# Designing a nanobody against a ParE-like toxin

The surface this nanobody covers combines a helix face with a nearby N-terminal strand. It belongs to the ParE-like toxin of a type II ParDE toxin-antitoxin system from Pasteurellaceae.

Target sequence: MIKVLVSPKVIKLINDYAIQLSKFSGYSETGLNFKKQCFQKIESLILFPERCRQYTNYTDFRELIVGDFLILYRYEEKSKTVYVANMKNAKQKNYKN

Starting nanobody: QVQLVESGGGSVQAGGSLRLSCAASGSFFGVVFFGWFRQAPGKEREGVAALTLDGRDRYYADSVKGRFTVSLDNAKNTVYLQMNSLKPEDTALYYCAAMRPLNQNPTAREFEFYWGQGTQVTVSA

Folding the sequences together gives this model.
């Protein structure tokens, strides 16, 4: 049975980004739909934990795309566990990378 | 609980098509996805396609994108897998599955799978 562990950091980021999206659009539904989409896509990793492309130079991490954001996770086959570890804005500039 | 019965498997030549059916019955309480998995000899079971219970969001393994389509007929409680442009590497025992969360903990998600008996698909060169 596959398990999904979502870090508290990612839970907070999802909520914070949802608030920002609703403020930008002027509609609370925008953020609520974004949160729903994030969790639904995270849950889909139970079905296809290795379907997403690898994240840059970290070969055990993969990118789950939700709108303009990337949810970063890894799958440990030995324990059959998905670890959802981080989240970032895909359009964020990164001068050191 | 939910019960799943697959049908529609068989033998075809490469380039052919098959449509698998999964008749679902019983209680769907808590089910969030229906999906198709497959297992080839000597390999682990892998996900092929899935959809949300309302049939609106669909997910595919990269190896089948553009060739396979998953769908739901709510009137018949039946999940379909339309398989086109079949390749020998698609040869496998195909399982229908329903996925239900075991808990409500947002940080530690656990899920239960309900499986059908499987239907064999064989694609010859």
């Amino acid at each position: 049975m596959i398990k999904v562990l979502v870090s508290p950091k990612v839970i907070k980021l999802i909520n914070d980004y949802a608030i920002q999206l609703s403020k930008f659009s002027g509609y609370s539904e925008t953020g609520l739909n974004f949160k729903k989409q994030c969790f639904q896509k995270i849950e889909s990793l139970i079905l296809f934990p290795e379907r997403c492309r690898q994240y840059t130079n970290y070969t055990d991490f993969r990118e789950l795309i939700v709108g303009d954001f990337l949810i970063l996770y890894r799958y440990e086959e030995k324990s059959k566990t998905v670890y959802v570890a981080n989240m970032k804005n895909a359009k964020q500039k990164n001068y050191k990378n | 609980q939910v019960q799943l019965v697959e049908s529609g498997g068989g033998s075809v030549q490469a380039g052919g098509s098959l449509r698998l059916s999964c008749a679902a019955s019983g209680s769907f309480f808590g089910v969030v996805f229906f999906g198709w998995f497959r297992q080839a000899p000597g390999k682990e079971r892998e996900g092929v396609a899935a959809l949300t219970l309302d049939g609106r969001d669909r997910y595919y393994a990269d190896s089948v994108k553009g060739r396979f389509t998953v769908s739901l007929d709510n009137a018949k409680n039946t999940v379909y897998l339309q398989m086109n442009s079949l390749k020998p590497e698609d040869t496998a025992l195909y399982y229908c599955a329903a996925m239900r969360p075991l808990n409500q903990n947002p940080t530690a998600r656990e899920f239960e799978f309900y499986w059908g008996q499987g239907t064999q698909v064989t694609v010859s060169a």

Residues are numbered sequentially along each chain, without an antibody numbering scheme. All structures and binding outcomes here are computed rather than measured. Each round mutates the best design so far, called the reference.

Initially, the binder's CDR3 runs along the target strand at Val4 and Val6, while side chains from all three CDRs meet the helix between Gln40 and Leu47.

## Round 1: V32I and T107I

Together, V32I and T107I are expected to strengthen binding. In CDR1, Val32 has no steady contact, whereas the longer isoleucine reaches target Glu43, a plausible source of the gain. In CDR3, position 107 keeps its backbone hydrogen bond to target Val6. Both mutations enter the reference.

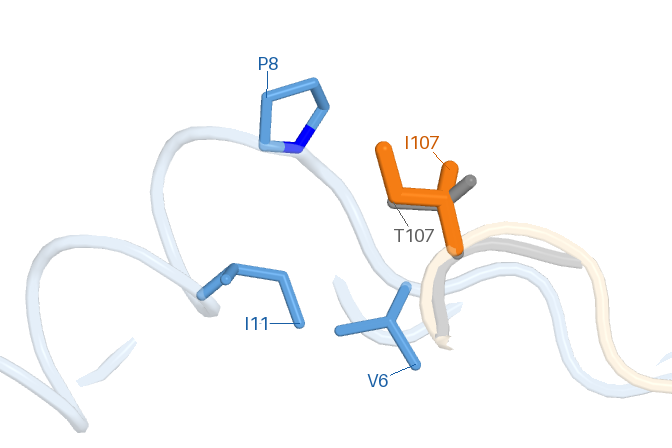
T107I near target Val6, Pro8 and Ile11, with the old side chain gray, the new one orange and target residues blue. Throughout, dashed lines are the polar contacts of just the one model drawn; a bond that most other predictions lack is treated as absent in the text.

## Round 2: L102D and R109S

Under L102D and R109S, predicted affinity falls sharply, and no reliable pose emerges. In the reference CDR3, Leu102 packs against target Met1, while Arg109 forms a backbone hydrogen bond with target Val4 and a salt bridge with Glu43. Aspartate suits hydrophobic packing poorly and serine cannot form the bridge, so either may be responsible.

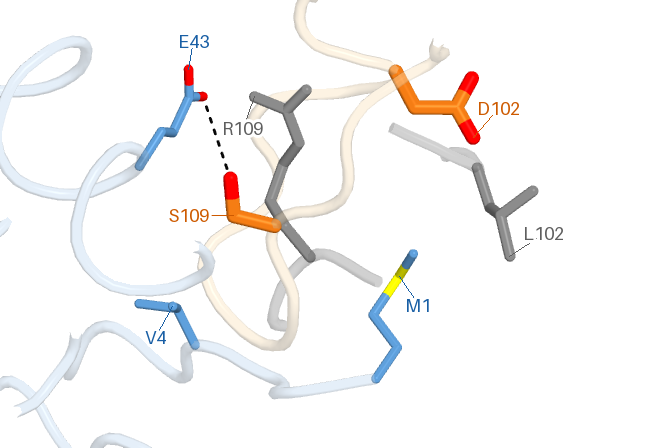
R109S and L102D with target Met1, Val4 and Glu43.

## Round 3: T52I and R109M

With T52I and R109M, the binder is predicted to bind more weakly than the reference, and its placement is uncertain. Thr52 in CDR2 normally rests against target Gln40, and isoleucine removes its hydroxyl. Methionine preserves much of Arg109's length but has no charge to offer target Glu43, suggesting that length alone is insufficient.

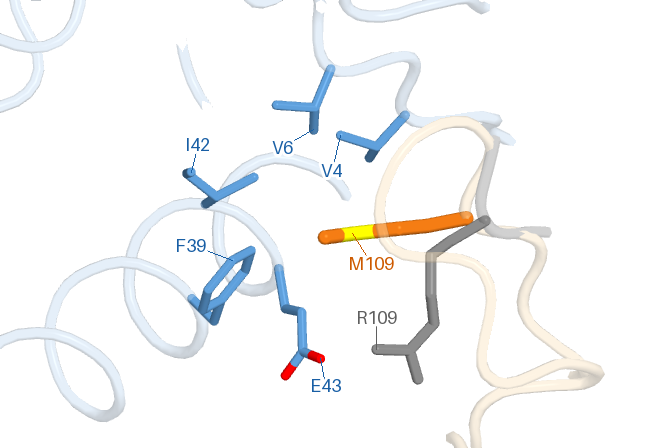
R109M with target Val4, Val6, Phe39, Ile42 and Glu43.

## Round 4: I107A and E110K

Modelled binding by the I107A, E110K variant trails that of the reference, without a dependable pose. Ile107 bonds to target Val6 through its backbone, which alanine could also do. Glu110 lies against target Met1 and Lys3, so a lysine there may introduce charge repulsion.

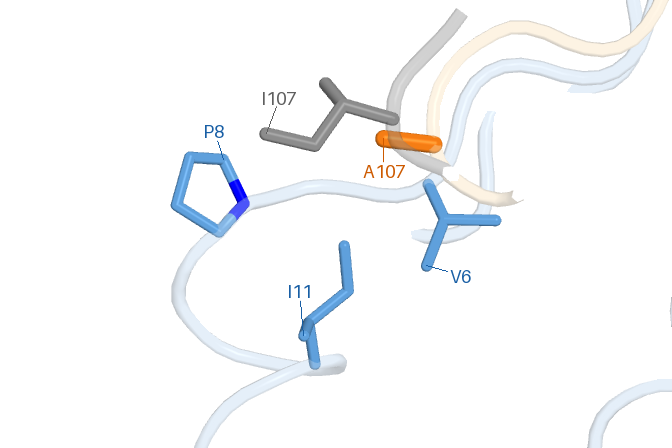
I107A with target Val6, Pro8 and Ile11.

## Round 5: Y59D and A108G

Carrying Y59D and A108G, the binder is predicted to underperform the reference by a wide margin, with no trustworthy docking. Tyr59 in CDR2 hydrogen-bonds to target Gln40 and packs against Ser44 and Phe48, a span aspartate is unlikely to cover. Ala108 only grazes target Val4 and Leu5, but glycine could loosen this stretch of CDR3.

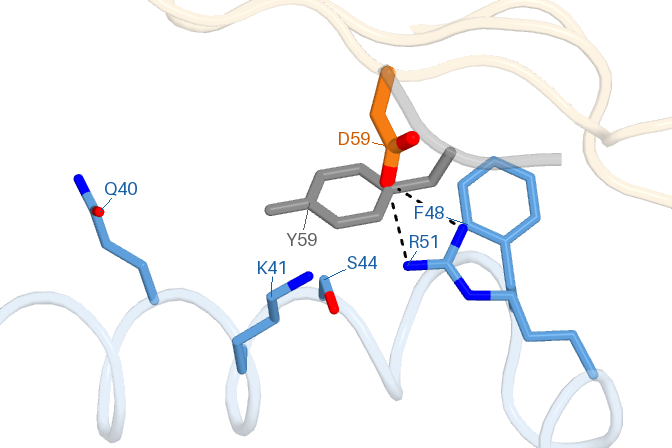
Y59D with target Gln40, Lys41, Ser44, Phe48 and Arg51.

## Round 6: F33P and R109S

F33P with R109S is expected to weaken binding greatly, and the complex cannot be placed with confidence. Phe33 in CDR1 covers target Glu43, Ser44 and Leu47. Proline removes that aromatic ring and constrains the backbone, while serine again forfeits the salt bridge to target Glu43.

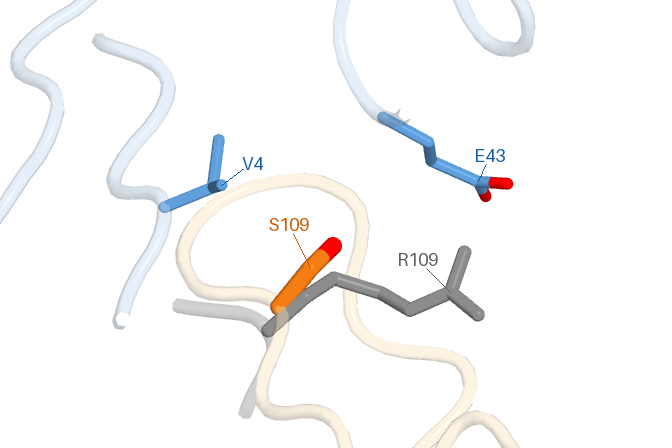
R109S with target Val4 and Glu43.

## Round 7: A50P and F113M

Under A50P and F113M, computed affinity drops steeply, leaving the pose unresolved. Ala50 in CDR2 touches target Leu47 and Phe48, and Phe113 in CDR3 packs against target Ile2, Ile46 and Leu47. Proline may distort the binder's strand, and flexible methionine may fill this hydrophobic patch less well than a ring.

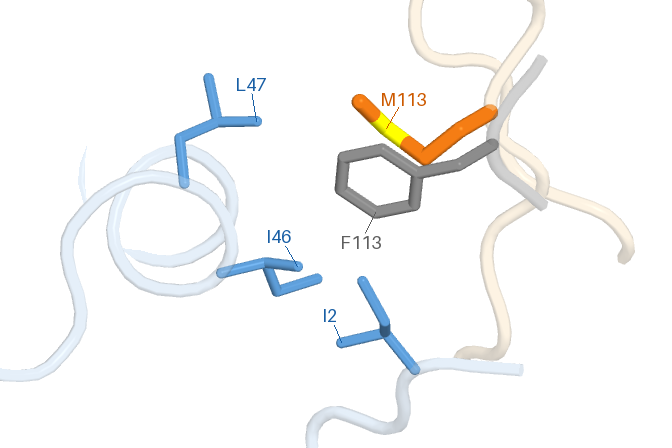
F113M with target Ile2, Ile46 and Leu47.

## Round 8: E110Q and F111L

With E110Q and F111L, the binder is predicted to bind far more strongly than the reference. Phe111 packs against target Val4, Glu43 and Ile46 and makes a backbone hydrogen bond to Ile2; leucine instead sits on Ile46 and Leu47. Position 110 leaves target Met1 and Lys3 and just brushes Ile46.

Elsewhere, binder Asp57 gains a salt bridge to target Lys41, Pro106 reaches target Ile11, and Arg109 packs against target Val4. Binder Glu44 escapes the like-charged target Glu77, while binder Phe37 and Ala50 lose contact with target Leu47 and Phe48, respectively. The smaller leucine may let the interface reseat, although its effect cannot be separated from glutamine's. Both mutations are carried forward.

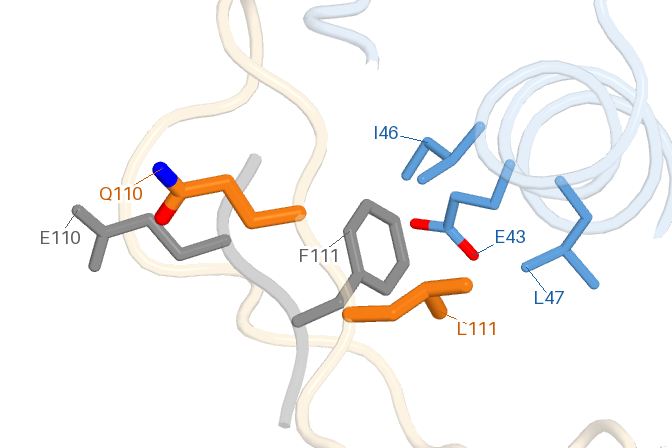
F111L and E110Q with target Glu43, Ile46 and Leu47, the old binder overlaid on the new pose.

## Round 9: I107A and A108V

Predicted binding by the I107A, A108V variant surpasses that of the reference. Ala107 retains the backbone bond to target Val6, and Val108 turns a glancing contact into packing against target Leu5. Valine's preference for extended backbones may also help.

Binder Pro106 gains target Phe39, Gln110 meets target Lys3, and framework Glu44 forms a salt bridge with target Lys80, while Arg109 loses packing on target Val6 and Phe39. Alanine's acceptance here points toward E110K as the problem in round 4, though the background differs. This variant becomes the reference.

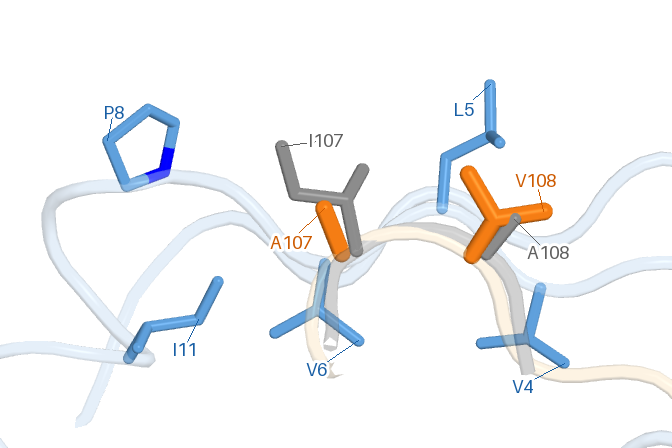
I107A and A108V with target Val4, Leu5, Val6, Pro8 and Ile11.

## Round 10: N105D and P106L

Given N105D and P106L, the binder is predicted to underperform the reference. Position 105 has no steady contact either way, and leucine packs against target Ile11 and Phe39 just as Pro106 does. The contacts do not explain the decline; proline's rigidity may help shape CDR3.

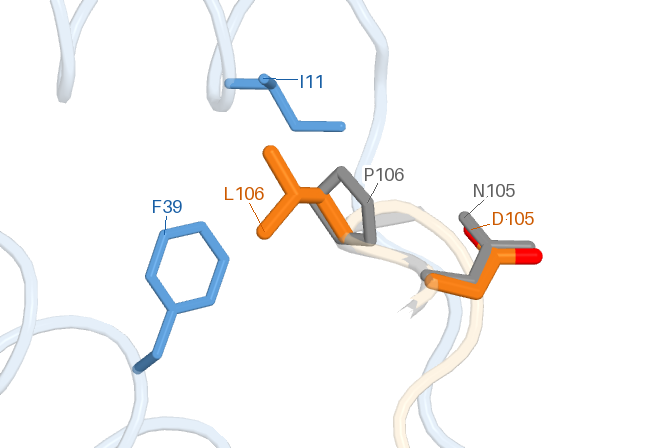
P106L and N105D with target Ile11 and Phe39.

## Round 11: T52I and Y59P

The expectation is that T52I and Y59P weaken binding. Position 52 trades a faint contact with target Gln40 for equally faint ones with Ser44 and Arg51. Tyr59, now lying across target Ser44, Phe48 and Arg51, loses Ser44 on becoming proline. New contacts, including a salt bridge from binder Asp57 to target Arg51, apparently fail to compensate.

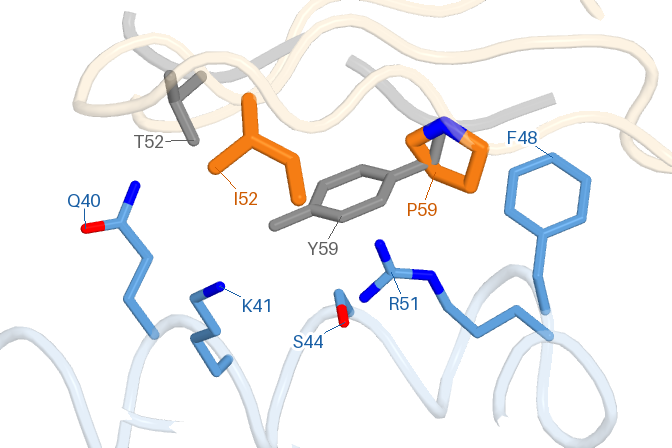
Y59P and T52I with target Gln40, Lys41, Ser44, Phe48 and Arg51.

## Round 12: F33Y and P101K

Under F33Y and P101K, predicted affinity goes down markedly. Tyr33 adds a hydrogen bond to the backbone of target Gln40 and keeps Ser44 and Leu47, but both it and binder Ile32 lose contact with target Glu43. Lys101 packs against that glutamate, which proline only skims, without forming a salt bridge. Disturbed CDR1 packing or a looser CDR3 could outweigh the new bond.

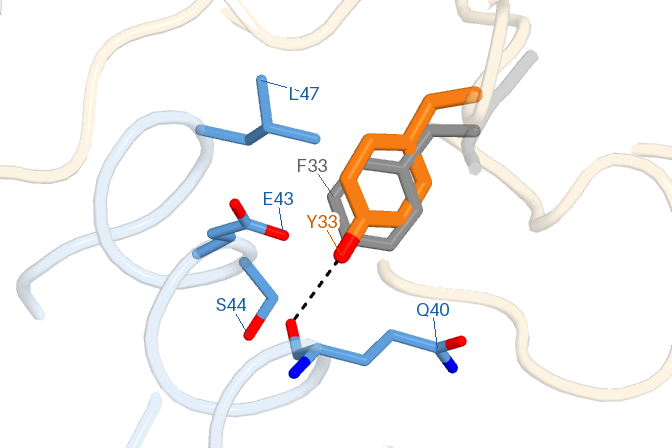
F33Y with target Gln40, Glu43, Ser44 and Leu47.

## Round 13: Y59V and P106T

With Y59V and P106T, the binder is modelled as binding much more weakly than the reference. Valine keeps target Phe48 and Arg51 but loses Ser44. The more polar Thr106 only grazes target Val6, Ile11 and Phe39, where proline packs against the latter two. Thinner packing at both sites is a likely cause.

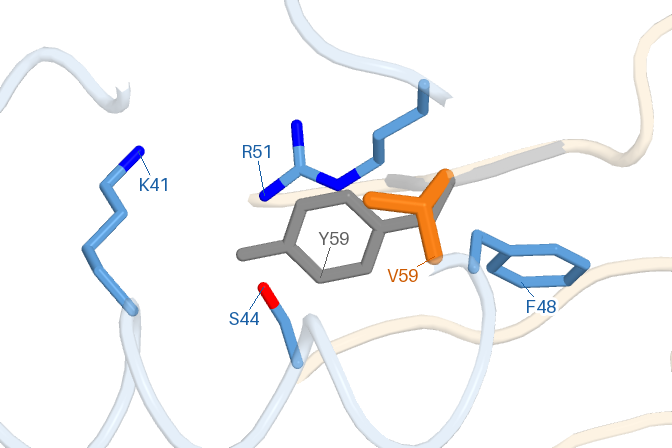
Y59V with target Lys41, Ser44, Phe48 and Arg51.

## Round 14: F33I and Y59F

Computed binding by the F33I, Y59F variant falls far behind that of the reference. Phe59 preserves tyrosine's packing on target Ser44, Phe48 and Arg51. Ile33, however, loses target Glu43 and Ser44 and scarcely reaches Leu47, and binder Leu111 also loses Leu47. This implicates the missing ring at position 33, without excluding a role for Tyr59's hydroxyl.

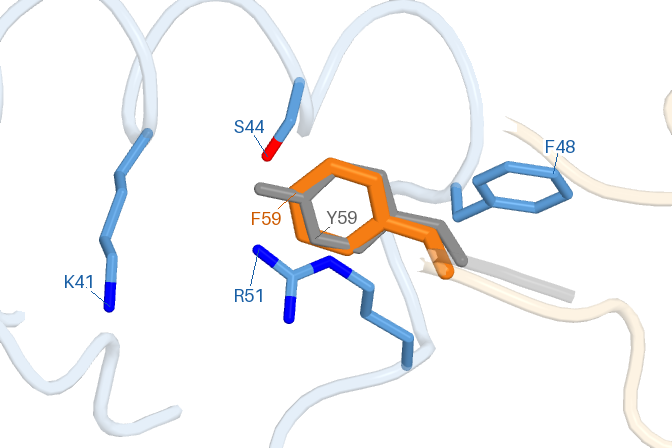
Y59F with target Lys41, Ser44, Phe48 and Arg51.

## Round 15: I32H and Y59R

Bearing I32H and Y59R, the binder is predicted to perform far below the reference. Histidine replaces Ile32's packing on target Glu43 with a hydrogen bond. Arg59 keeps target Phe48 and Arg51 but loses Ser44, and brings positive charge close to target Lys41 and Arg51. Repulsion probably contributes.

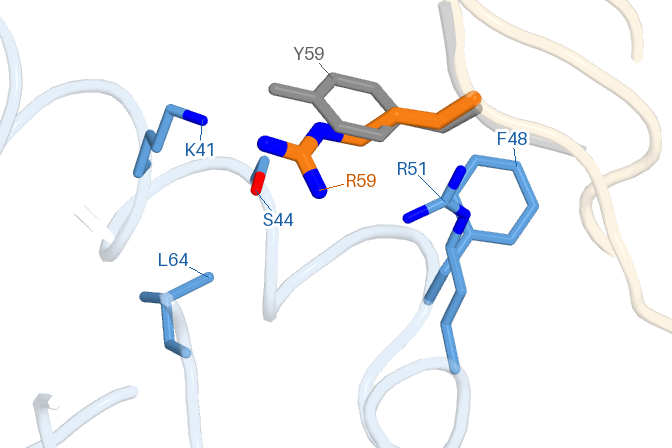
Y59R with target Lys41, Ser44, Phe48, Arg51 and Leu64.

## Round 16: Y59Q and L111P

Y59Q with L111P is expected to weaken binding severely, and no convincing pose is found. Glutamine removes the ring lying against target Phe48. Proline replaces the leucine covering target Ile46 and Leu47 and may also bend CDR3 out of position.

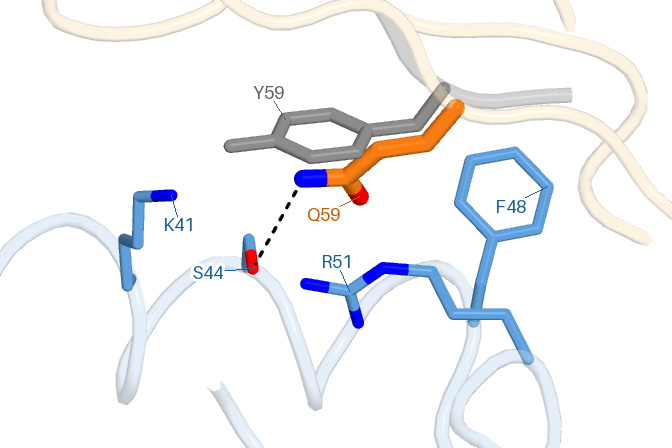
Y59Q with target Lys41, Ser44, Phe48 and Arg51.

## Round 17: P106K and R109N

Under P106K and R109N, predicted affinity goes down. Lys106 keeps target Phe39 but loses Ile11. Asn109 retains the backbone bond to target Val4, adds another hydrogen bond to that backbone, and still packs against Val4 and Glu43. The salt bridge disappears, however, and the extra bond seems unable to offset the two losses.

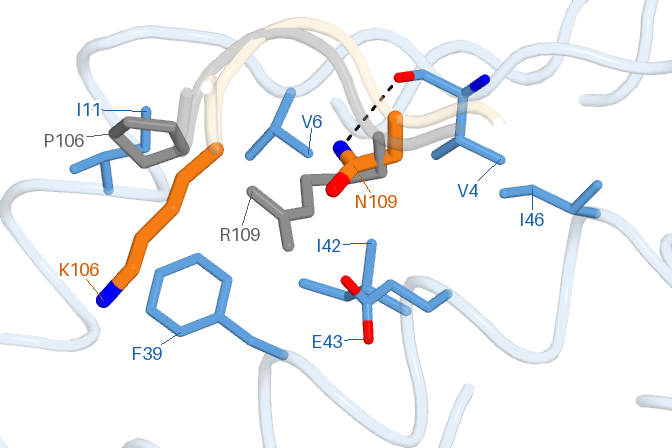
R109N and P106K with target Val4, Val6, Ile11, Phe39, Ile42, Glu43 and Ile46.

## What the target wants from a binder

The best design comes from round 9 and differs from the start by V32I, T107A, A108V, E110Q and F111L. It has a confidently modelled interface and is predicted to bind far more strongly than the starting nanobody.

Final sequence: QVQLVESGGGSVQAGGSLRLSCAASGSFFGVIFFGWFRQAPGKEREGVAALTLDGRDRYYADSVKGRFTVSLDNAKNTVYLQMNSLKPEDTALYYCAAMRPLNQNPAVRQLEFYWGQGTQVTVSA

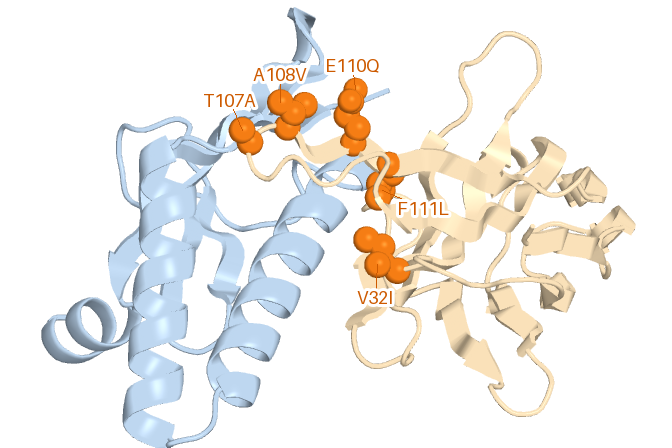
The final complex, with the target pale blue, the binder pale orange and side chains that differ from the start as orange spheres.

Because the mutations come in pairs, individual preferences remain inferences. Along the target strand, the predictions favor backbone hydrogen bonds from binder positions 107 and 109 to Val6 and Val4, with valine at 108 against Leu5 and neutral glutamine at 110 beside Lys3. Binder Pro106 suits target Ile11 and Phe39.

Around the target helix, they favor hydrophobic and aromatic cover: binder Ile32 on Glu43, Phe33 across Glu43, Ser44 and Leu47, Leu111 on Ile46 and Leu47, Phe113 on Leu47, and Tyr59 across Ser44, Phe48 and Arg51. Complementary charges complete the interface, pairing binder Arg109, Asp57 and Glu44 with target Glu43, Lys41 and Lys80, respectively.

The predictions argue against removing the charge at binder position 109, replacing Phe33, Tyr59 or Pro106, introducing prolines at contact positions, and placing positive charges at 59 or 110, or trading away packing for an extra hydrogen bond.